Side-chain replacements in a minibinder against Legionella BarA

The target is the signal transduction histidine-protein kinase BarA from Legionella, possibly a single domain of it: MSTAKKNILILIVEDNTIAARTAKFIFEMLGCQVEIIENGDNAVDMAKINHYDAICMDIGLPTISGIQACSMIREYEAKNNLHSVPIIAVTGNCSPHEIEEYIAVGMQEVIAKPLTKEKAEHLLSFCRE

The starting design is an 82-residue minibinder: SFGEEAKALADLTKLIVELIEEMQRNGIHRYSKSTRQTLELLLQMVLDMIEEMERRELTEEEKRILAQFKGQHETLREFLAQ

A model of the two together, with the target as the first chain:
């Protein structure tokens, strides 16, 4: 009932148009509002301006990596005494070492591509209170 | 309800058509295996939705509507198989 009055707002950081539009469709089908940003610099700027319930971050972004973007967001949050937004890494391949690196920089979890409906539902579990 | 599910199915099919048209404009051979896997995911979602809707008792009109989606799905899947 109360969840119908509050829409979950997801930021998708993804430079691949097909992947971004697919993720947007899936989250919208699950009832979320979605914004798409194609590069890490703009994603950091958007995270500072807007309150997102979660950020779905592609690691292989062209200008700065998703890792760098996450680190910058975490630094901003710490400096301003803000709660850490859930940042979920989305990647095509991921070794255990890479997963450790992503978690160490402050990512909530790592999800392998493709982003399925089931994986998106799992991501939303981090957003609900 | 059947109407809400049919709308979601139509929206998903429209997305798939739009993505395929983009691939055709840019040259389908230029897209990675990962991109093709993403489209295969979307096509599987269409099939799963149709199968779930078919488990219910349907009117003849509802059956006709699903048959149209199944036809579109087959066409789109054949495109990706080339």
């Amino acid at each position: 009932m109360s969840t119908a009055k509050k829409n979950i707002l997801i930021l998708i950081v993804e430079d691949n148009t097909i992947a971004a539009r697919t993720a947007k469709f899936i989250f919208e089908m699950l009832g979320c509002q979605v914004e798409i940003i194609e590069n890490g610099d703009n994603a950091v700027d958007m995270a500072k301006i807007n309150h997102y319930d979660a950020i779905c971050m592609d690691i292989g972004l062209p200008t700065i990596s998703g890792i760098q973007a996450c680190s910058m967001i975490r630094e901003y949050e710490a400096k301003n005494n803000l709660h850490s937004v859930p940042i979920i890494a989305v990647t095509g391949n991921c070794s255990p070492h890479e997963i450790e690196e992503y978690i160490a920089v402050g990512m909530q979890e790592v999800i392998a591509k493709p982003l399925t409906k089931e994986k998106a539902e799992h991501l939303l579990s981090f957003c609900r209170e | 309800s059947f109407g809400e599910e049919a709308k979601a199915l139509a929206d998903l099919t429209k997305l798939i058509v739009e993505l395929i048209e983009e691939m055709q404009r840019n040259g389908i051979h230029r897209y990675s295996k990962s991109t093709r896997q993403t489209l295969e995911l979307l096509l599987q979602m269409v099939l799963d939705m149709i199968e779930e809707m078919e488990r219910r008792e349907l009117t003849e009109e509802e059956k006709r509507i699903l048959a149209q989606f199944k036809g579109q799905h087959e066409t789109l899947r054949e495109f990706l198989a080339q």

The site centres on a target helix that presents Ile18, Arg21, Thr22, Phe25, Ile26 and Met29, with Thr116 on a nearby loop. The binder meets it mainly through its first two helices. All structures and outcomes here are computed, not measured, with each change judged by how a structure prediction model rates the interface. Each trial starts from the best design so far, called the baseline, and is compared with it.

Trial 1. With T35N in helix 2, predicted affinity rises. Binder Thr35 lies against the target's Ile18, and asparagine keeps that contact while adding a hydrogen bond to the target's Asn16. Its amide reaches further than the threonine hydroxyl, which may explain the gain in this setting, although binder Tyr31 loses touch with the target's Ile18. Asn35 joins the baseline.

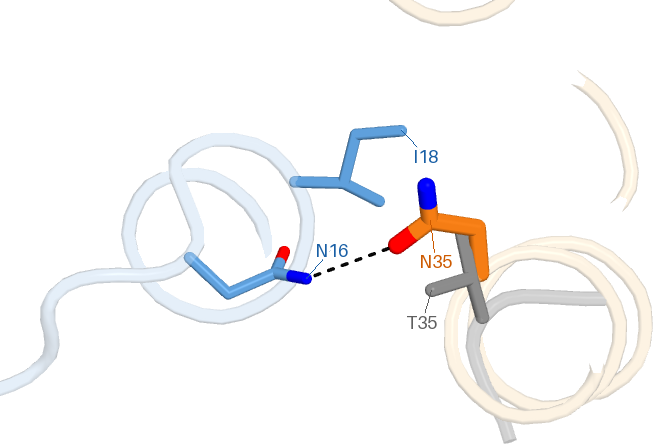
T35N beside the target's Asn16 and Ile18, with the old side chain gray, the new one orange and target residues blue, as in all close-ups. Here and below, any dashes link polar atoms that lie close in one sampled model; some don't hold up in repeat predictions, and the text doesn't count them.

Trial 2. M23P in helix 1 is paired with N35G in helix 2, and computed binding goes down sharply. Both original residues touch the target's Ile18, and binder Asn35 also bonds to the target's Asn16. The variant cannot be placed reliably on the target. Proline and glycine both tend to destabilize helices, so either could be responsible. The baseline stands.

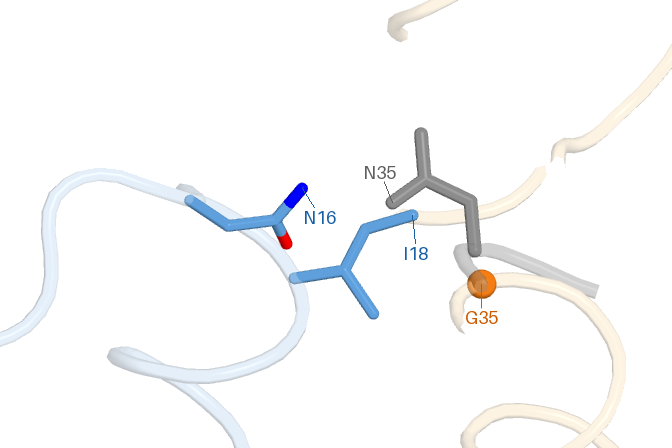
N35G with the target's Asn16 and Ile18.

Trial 3. S34E, in helix 2, is expected to enhance affinity. Binder Ser34 has no lasting contact, whereas the longer glutamate rests against the target's Lys113 and forms a salt bridge with it. That attraction apparently outweighs the like charge of the target's nearby Glu14. Glu34 is carried forward.

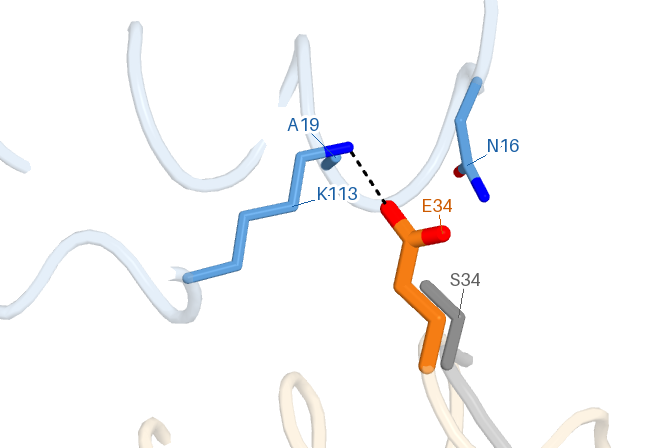
S34E with the target's Asn16, Ala19 and Lys113.

Trial 4. Combining D11E and L15V in helix 1 makes predicted affinity fall steeply. In the baseline, binder Asp11 touches the target's Phe25, and binder Leu15 spans the target's Arg21 and Phe25. No dependable binding arrangement emerges for the variant. Valine is shorter than leucine and less suited to a helix, but the longer acid at position 11 could also contribute. Neither replacement is kept.

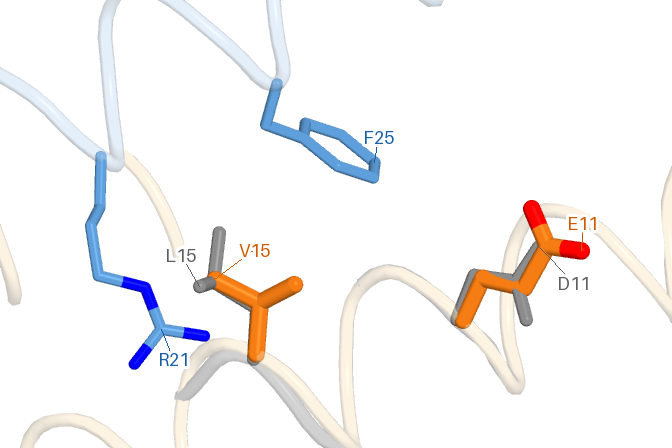
L15V and D11E with the target's Arg21 and Phe25.

Trial 5. The helix 2 replacement L42S underperforms in silico by a wide margin. Binder Leu42 sits against the target's Thr22, which serine only grazes. A small polar side chain probably leaves this nonpolar contact underfilled, and a new contact between binder Met45 and the target's Phe25 does not compensate. Leu42 stays.

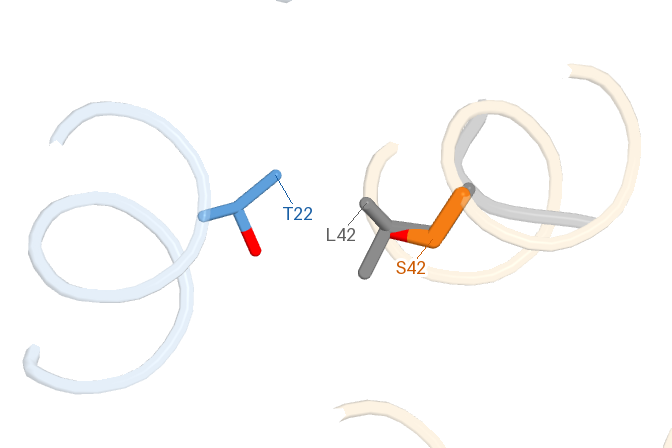
L42S with the target's Thr22.

Trial 6. After L19A in helix 1, computed binding is about the same. Binder Leu19 touches the target's Ile18 and Arg21, while alanine reaches only Ile18. Meanwhile binder Glu22 meets the target's Thr17, and binder Met45 meets the target's Phe25. These adjustments may offset the loss, or the bulk of leucine may matter little here. The baseline keeps Leu19.

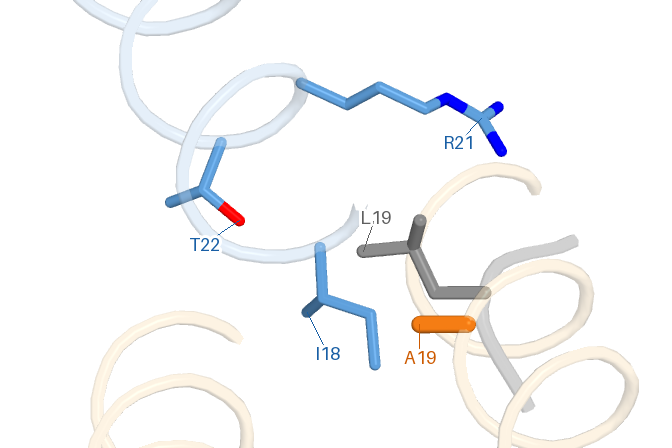
L19A with the target's Ile18, Arg21 and Thr22.

Trial 7. Together, L12M and L15V in helix 1 are expected to reduce affinity greatly. Both binder leucines lie against the target's Phe25, with Leu15 also touching its Arg21. The variant's position on the target is uncertain. L15V is shared with trial 4, which casts suspicion on valine without isolating its effect. Both leucines remain.

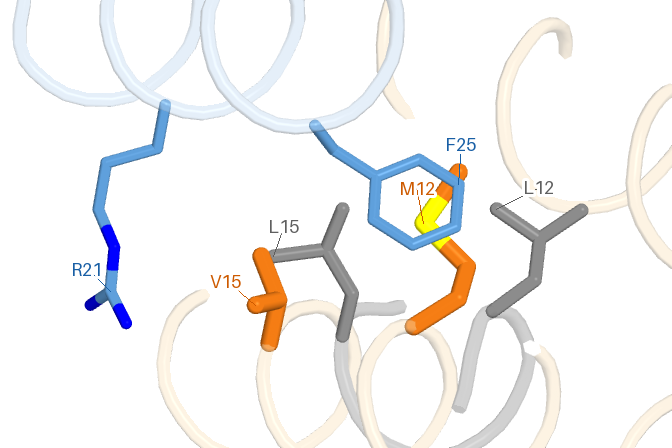
L15V and L12M with the target's Arg21 and Phe25.

Trial 8. A variant carrying A8I in helix 1 and T38N in helix 2 outperforms the baseline in silico. Binder Ala8 only brushes the target's Phe25, whereas isoleucine reaches the target's Met29, a suitable nonpolar partner. At binder position 38, threonine touches the target's Ile18 and Thr22, and asparagine shifts to its Ala19 and Thr22. Either change or both could supply the gain, and both enter the baseline.

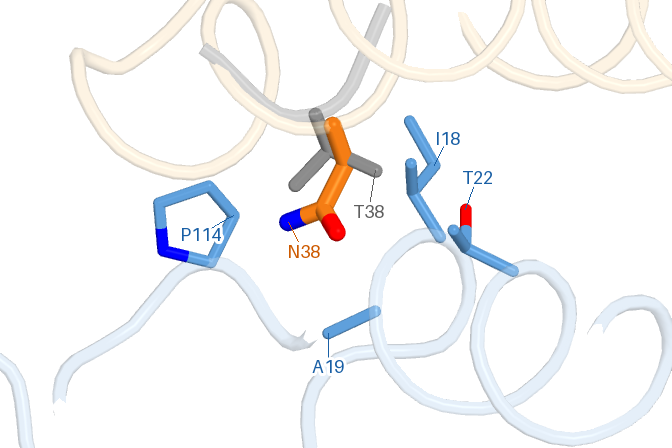
T38N with the target's Ile18, Ala19, Thr22 and Pro114.

Trial 9. When L15W in helix 1 accompanies E34Q in helix 2, predicted affinity falls a long way. The variant yields no trustworthy complex to inspect. Tryptophan may be too bulky for the place binder Leu15 occupies against the target's Arg21 and Phe25, and neutral glutamine cannot preserve the salt bridge to the target's Lys113. The pair is discarded.

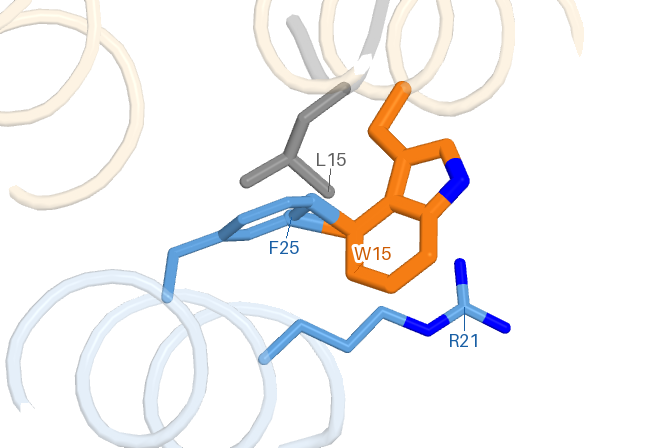
L15W with the target's Arg21 and Phe25.

Trial 10. K63R, in helix 3, leaves computed binding essentially unchanged. Neither side chain makes steady contact with the target, and the positive charge is conserved, so there is little for the interface to respond to. The binder retains Lys63.

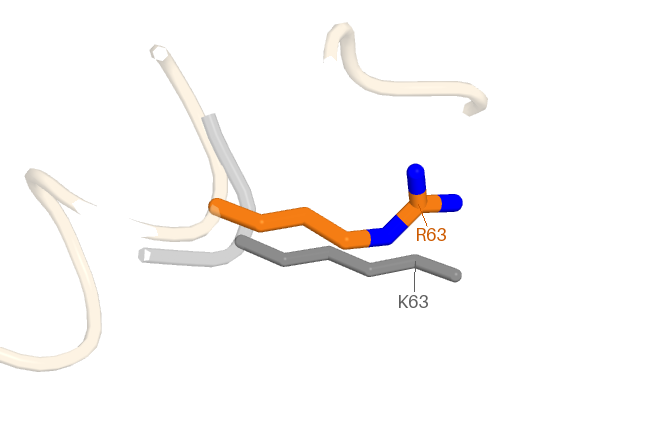
K63R, with no target residue close enough to be drawn.

Trial 11. N26A in helix 1 and R77A in helix 3 are expected to make little difference to affinity. Neither position engages the target consistently before or after, which probably explains the tolerance. Binder Ile8 picks up a contact with the target's Phe25, to no evident benefit. The baseline is unchanged.

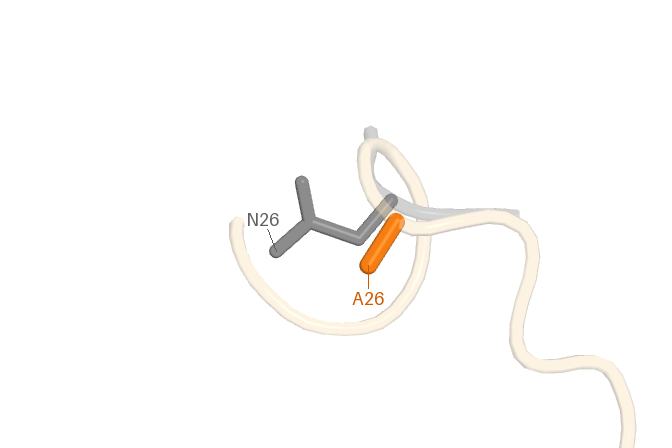
N26A, with no target residue near enough to be shown.

Trial 12. With L15I in helix 1 and L41F in helix 2, computed binding goes down substantially. Isoleucine keeps the leucine's contact with the target's Phe25 but loses its Arg21. Binder Leu41 touches the target's Thr116, and phenylalanine extends this to its Thr22, Pro114 and Leu115. Binder Asn38 also gains the target's Ile18. However, binder Asp11 leaves the target's Phe25, binder Glu22 loses its salt bridge to the target's Arg21, and binder Glu34 no longer lies snugly against the target's Lys113. Either replacement may disturb the fit, showing that added contacts in one place can come with losses in another. Neither is adopted.

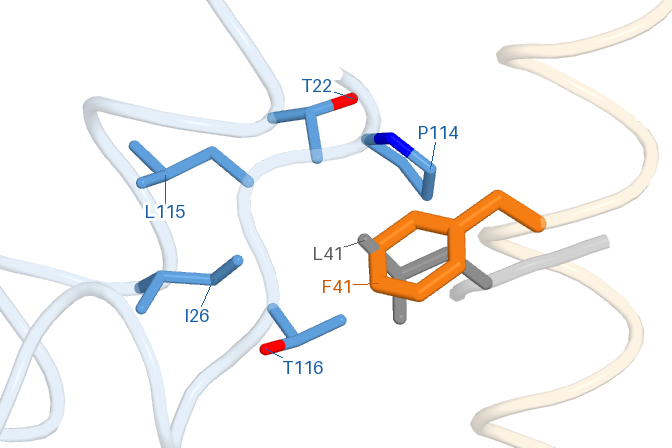
L41F with the target's Thr22, Ile26, Pro114, Leu115 and Thr116.

Trial 13. For L12K in helix 1, predicted affinity falls markedly. Like leucine, lysine touches the target's Phe25, and it adds a salt bridge to the target's Glu28. Binder Leu42 and Met45 also reach that phenylalanine, but binder Asp11 loses it, and binder Glu18 and Glu22 lose their salt bridges to the target's Arg21. The new ion pair may come at the price of shifting helix 1. Leu12 is retained.

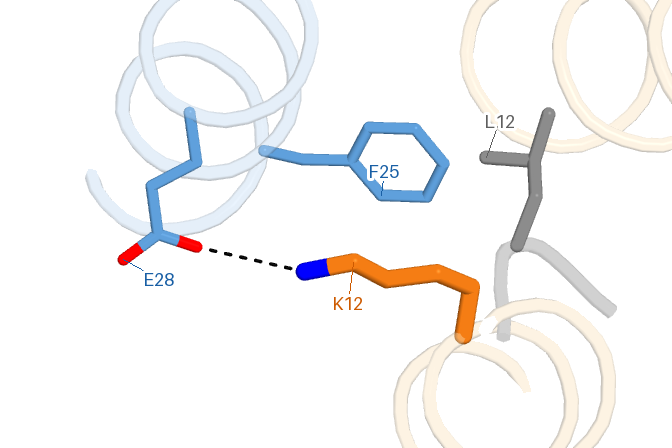
L12K with the target's Phe25 and Glu28.

Trial 14. The combination of L15D in helix 1 and E34T in helix 2 underperforms badly in silico. Aspartate still touches the target's Phe25 and now forms a salt bridge with its Arg21, but binder Glu18 and Glu22 lose theirs, and binder Asp11 leaves the phenylalanine. Threonine gives up the link to the target's Lys113. Binder Leu39, Leu42 and Met49 gain contacts with the target's Ile18, Phe25 and Met29, respectively, without rescuing the design. A charge in place of leucine and the lost link are both plausible costs. The baseline stands.

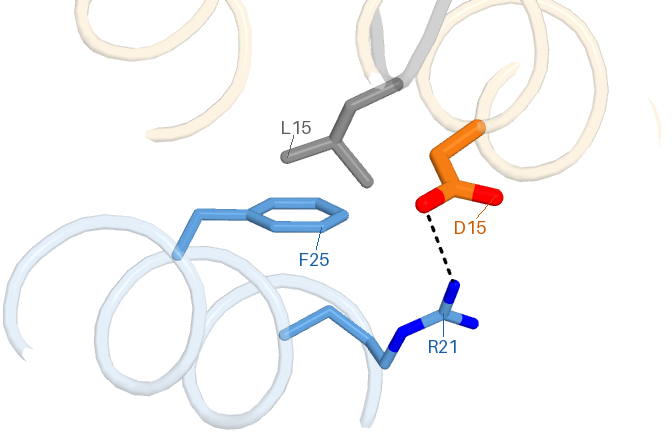
L15D with the target's Arg21 and Phe25.

Trial 15. N35T restores the starting residue in helix 2, and predicted affinity holds about level. Threonine keeps contact with the target's Ile18 but lacks the hydrogen bond to its Asn16, which binder Glu34 now touches. The advantage seen in trial 1 therefore seems to depend on context, perhaps fading once positions 34 and 38 have changed. Asn35 stays in the baseline.

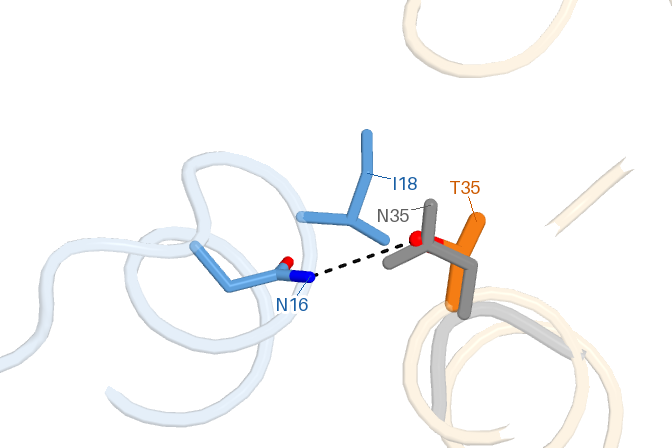
N35T with the target's Asn16 and Ile18.

Trial 16. E18Y and L19Y, neighbours in helix 1, are expected to reduce affinity severely. Binder Glu18 forms a salt bridge with the target's Arg21, and binder Leu19 touches the target's Ile18 and Arg21. The variant has no reliably predicted placement. Lost charge, crowding by the rings or both may be responsible, and neither replacement is kept.

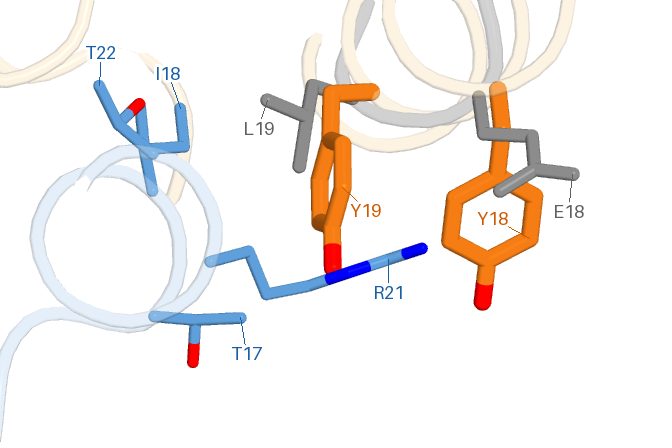
L19Y and E18Y, laid onto the earlier design's pose, with the target's Thr17, Ile18, Arg21 and Thr22.

The best design overall comes from trial 8 and carries A8I, S34E, T35N and T38N. Its interface is confidently modelled, and its predicted affinity is far above that of the start.

The final sequence is: SFGEEAKILADLTKLIVELIEEMQRNGIHRYSKENRQNLELLLQMVLDMIEEMERRELTEEEKRILAQFKGQHETLREFLAQ

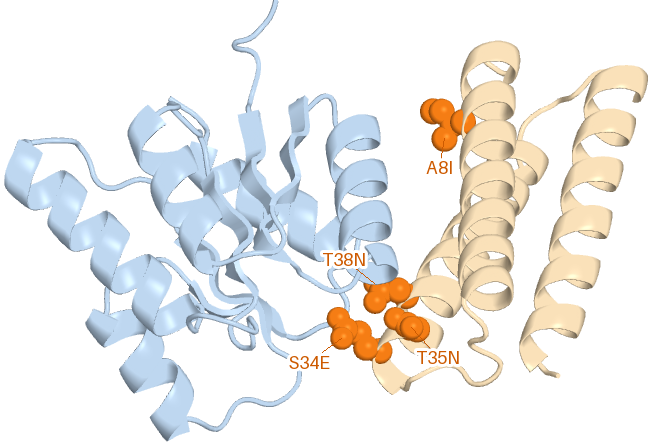
The final complex, with the target pale blue, the binder pale orange and side chains that differ from the start as orange spheres.

Against this target, the predictions favor a nonpolar centre bordered by matched charges. Leucines at binder positions 12 and 15 cover the target's Phe25, Leu42 meets its Thr22, and Met45 covers its Ile26 and Met29. Binder Leu41 rests on the target's Thr116, and binder Met23 on its Ile18. Glutamates at binder positions 18 and 22 pair with the target's Arg21, while one at 34 improves computed binding and pairs with the target's Lys113. Binder Ile8 and Asn38 are favored as a pair. Position 35 accepts asparagine or threonine in the final setting, and position 19 tolerates alanine.

The predictions argue against lysine at binder position 12, serine at 42, and new contacts that cost the existing salt bridges. Every variant replacing Leu15 fares much worse, though always alongside another change. Proline with glycine in the contact helices, and tyrosines at both 18 and 19, are also disfavored. The replacements tried away from the interface, at 26, 63 and 77, offer no predicted gain.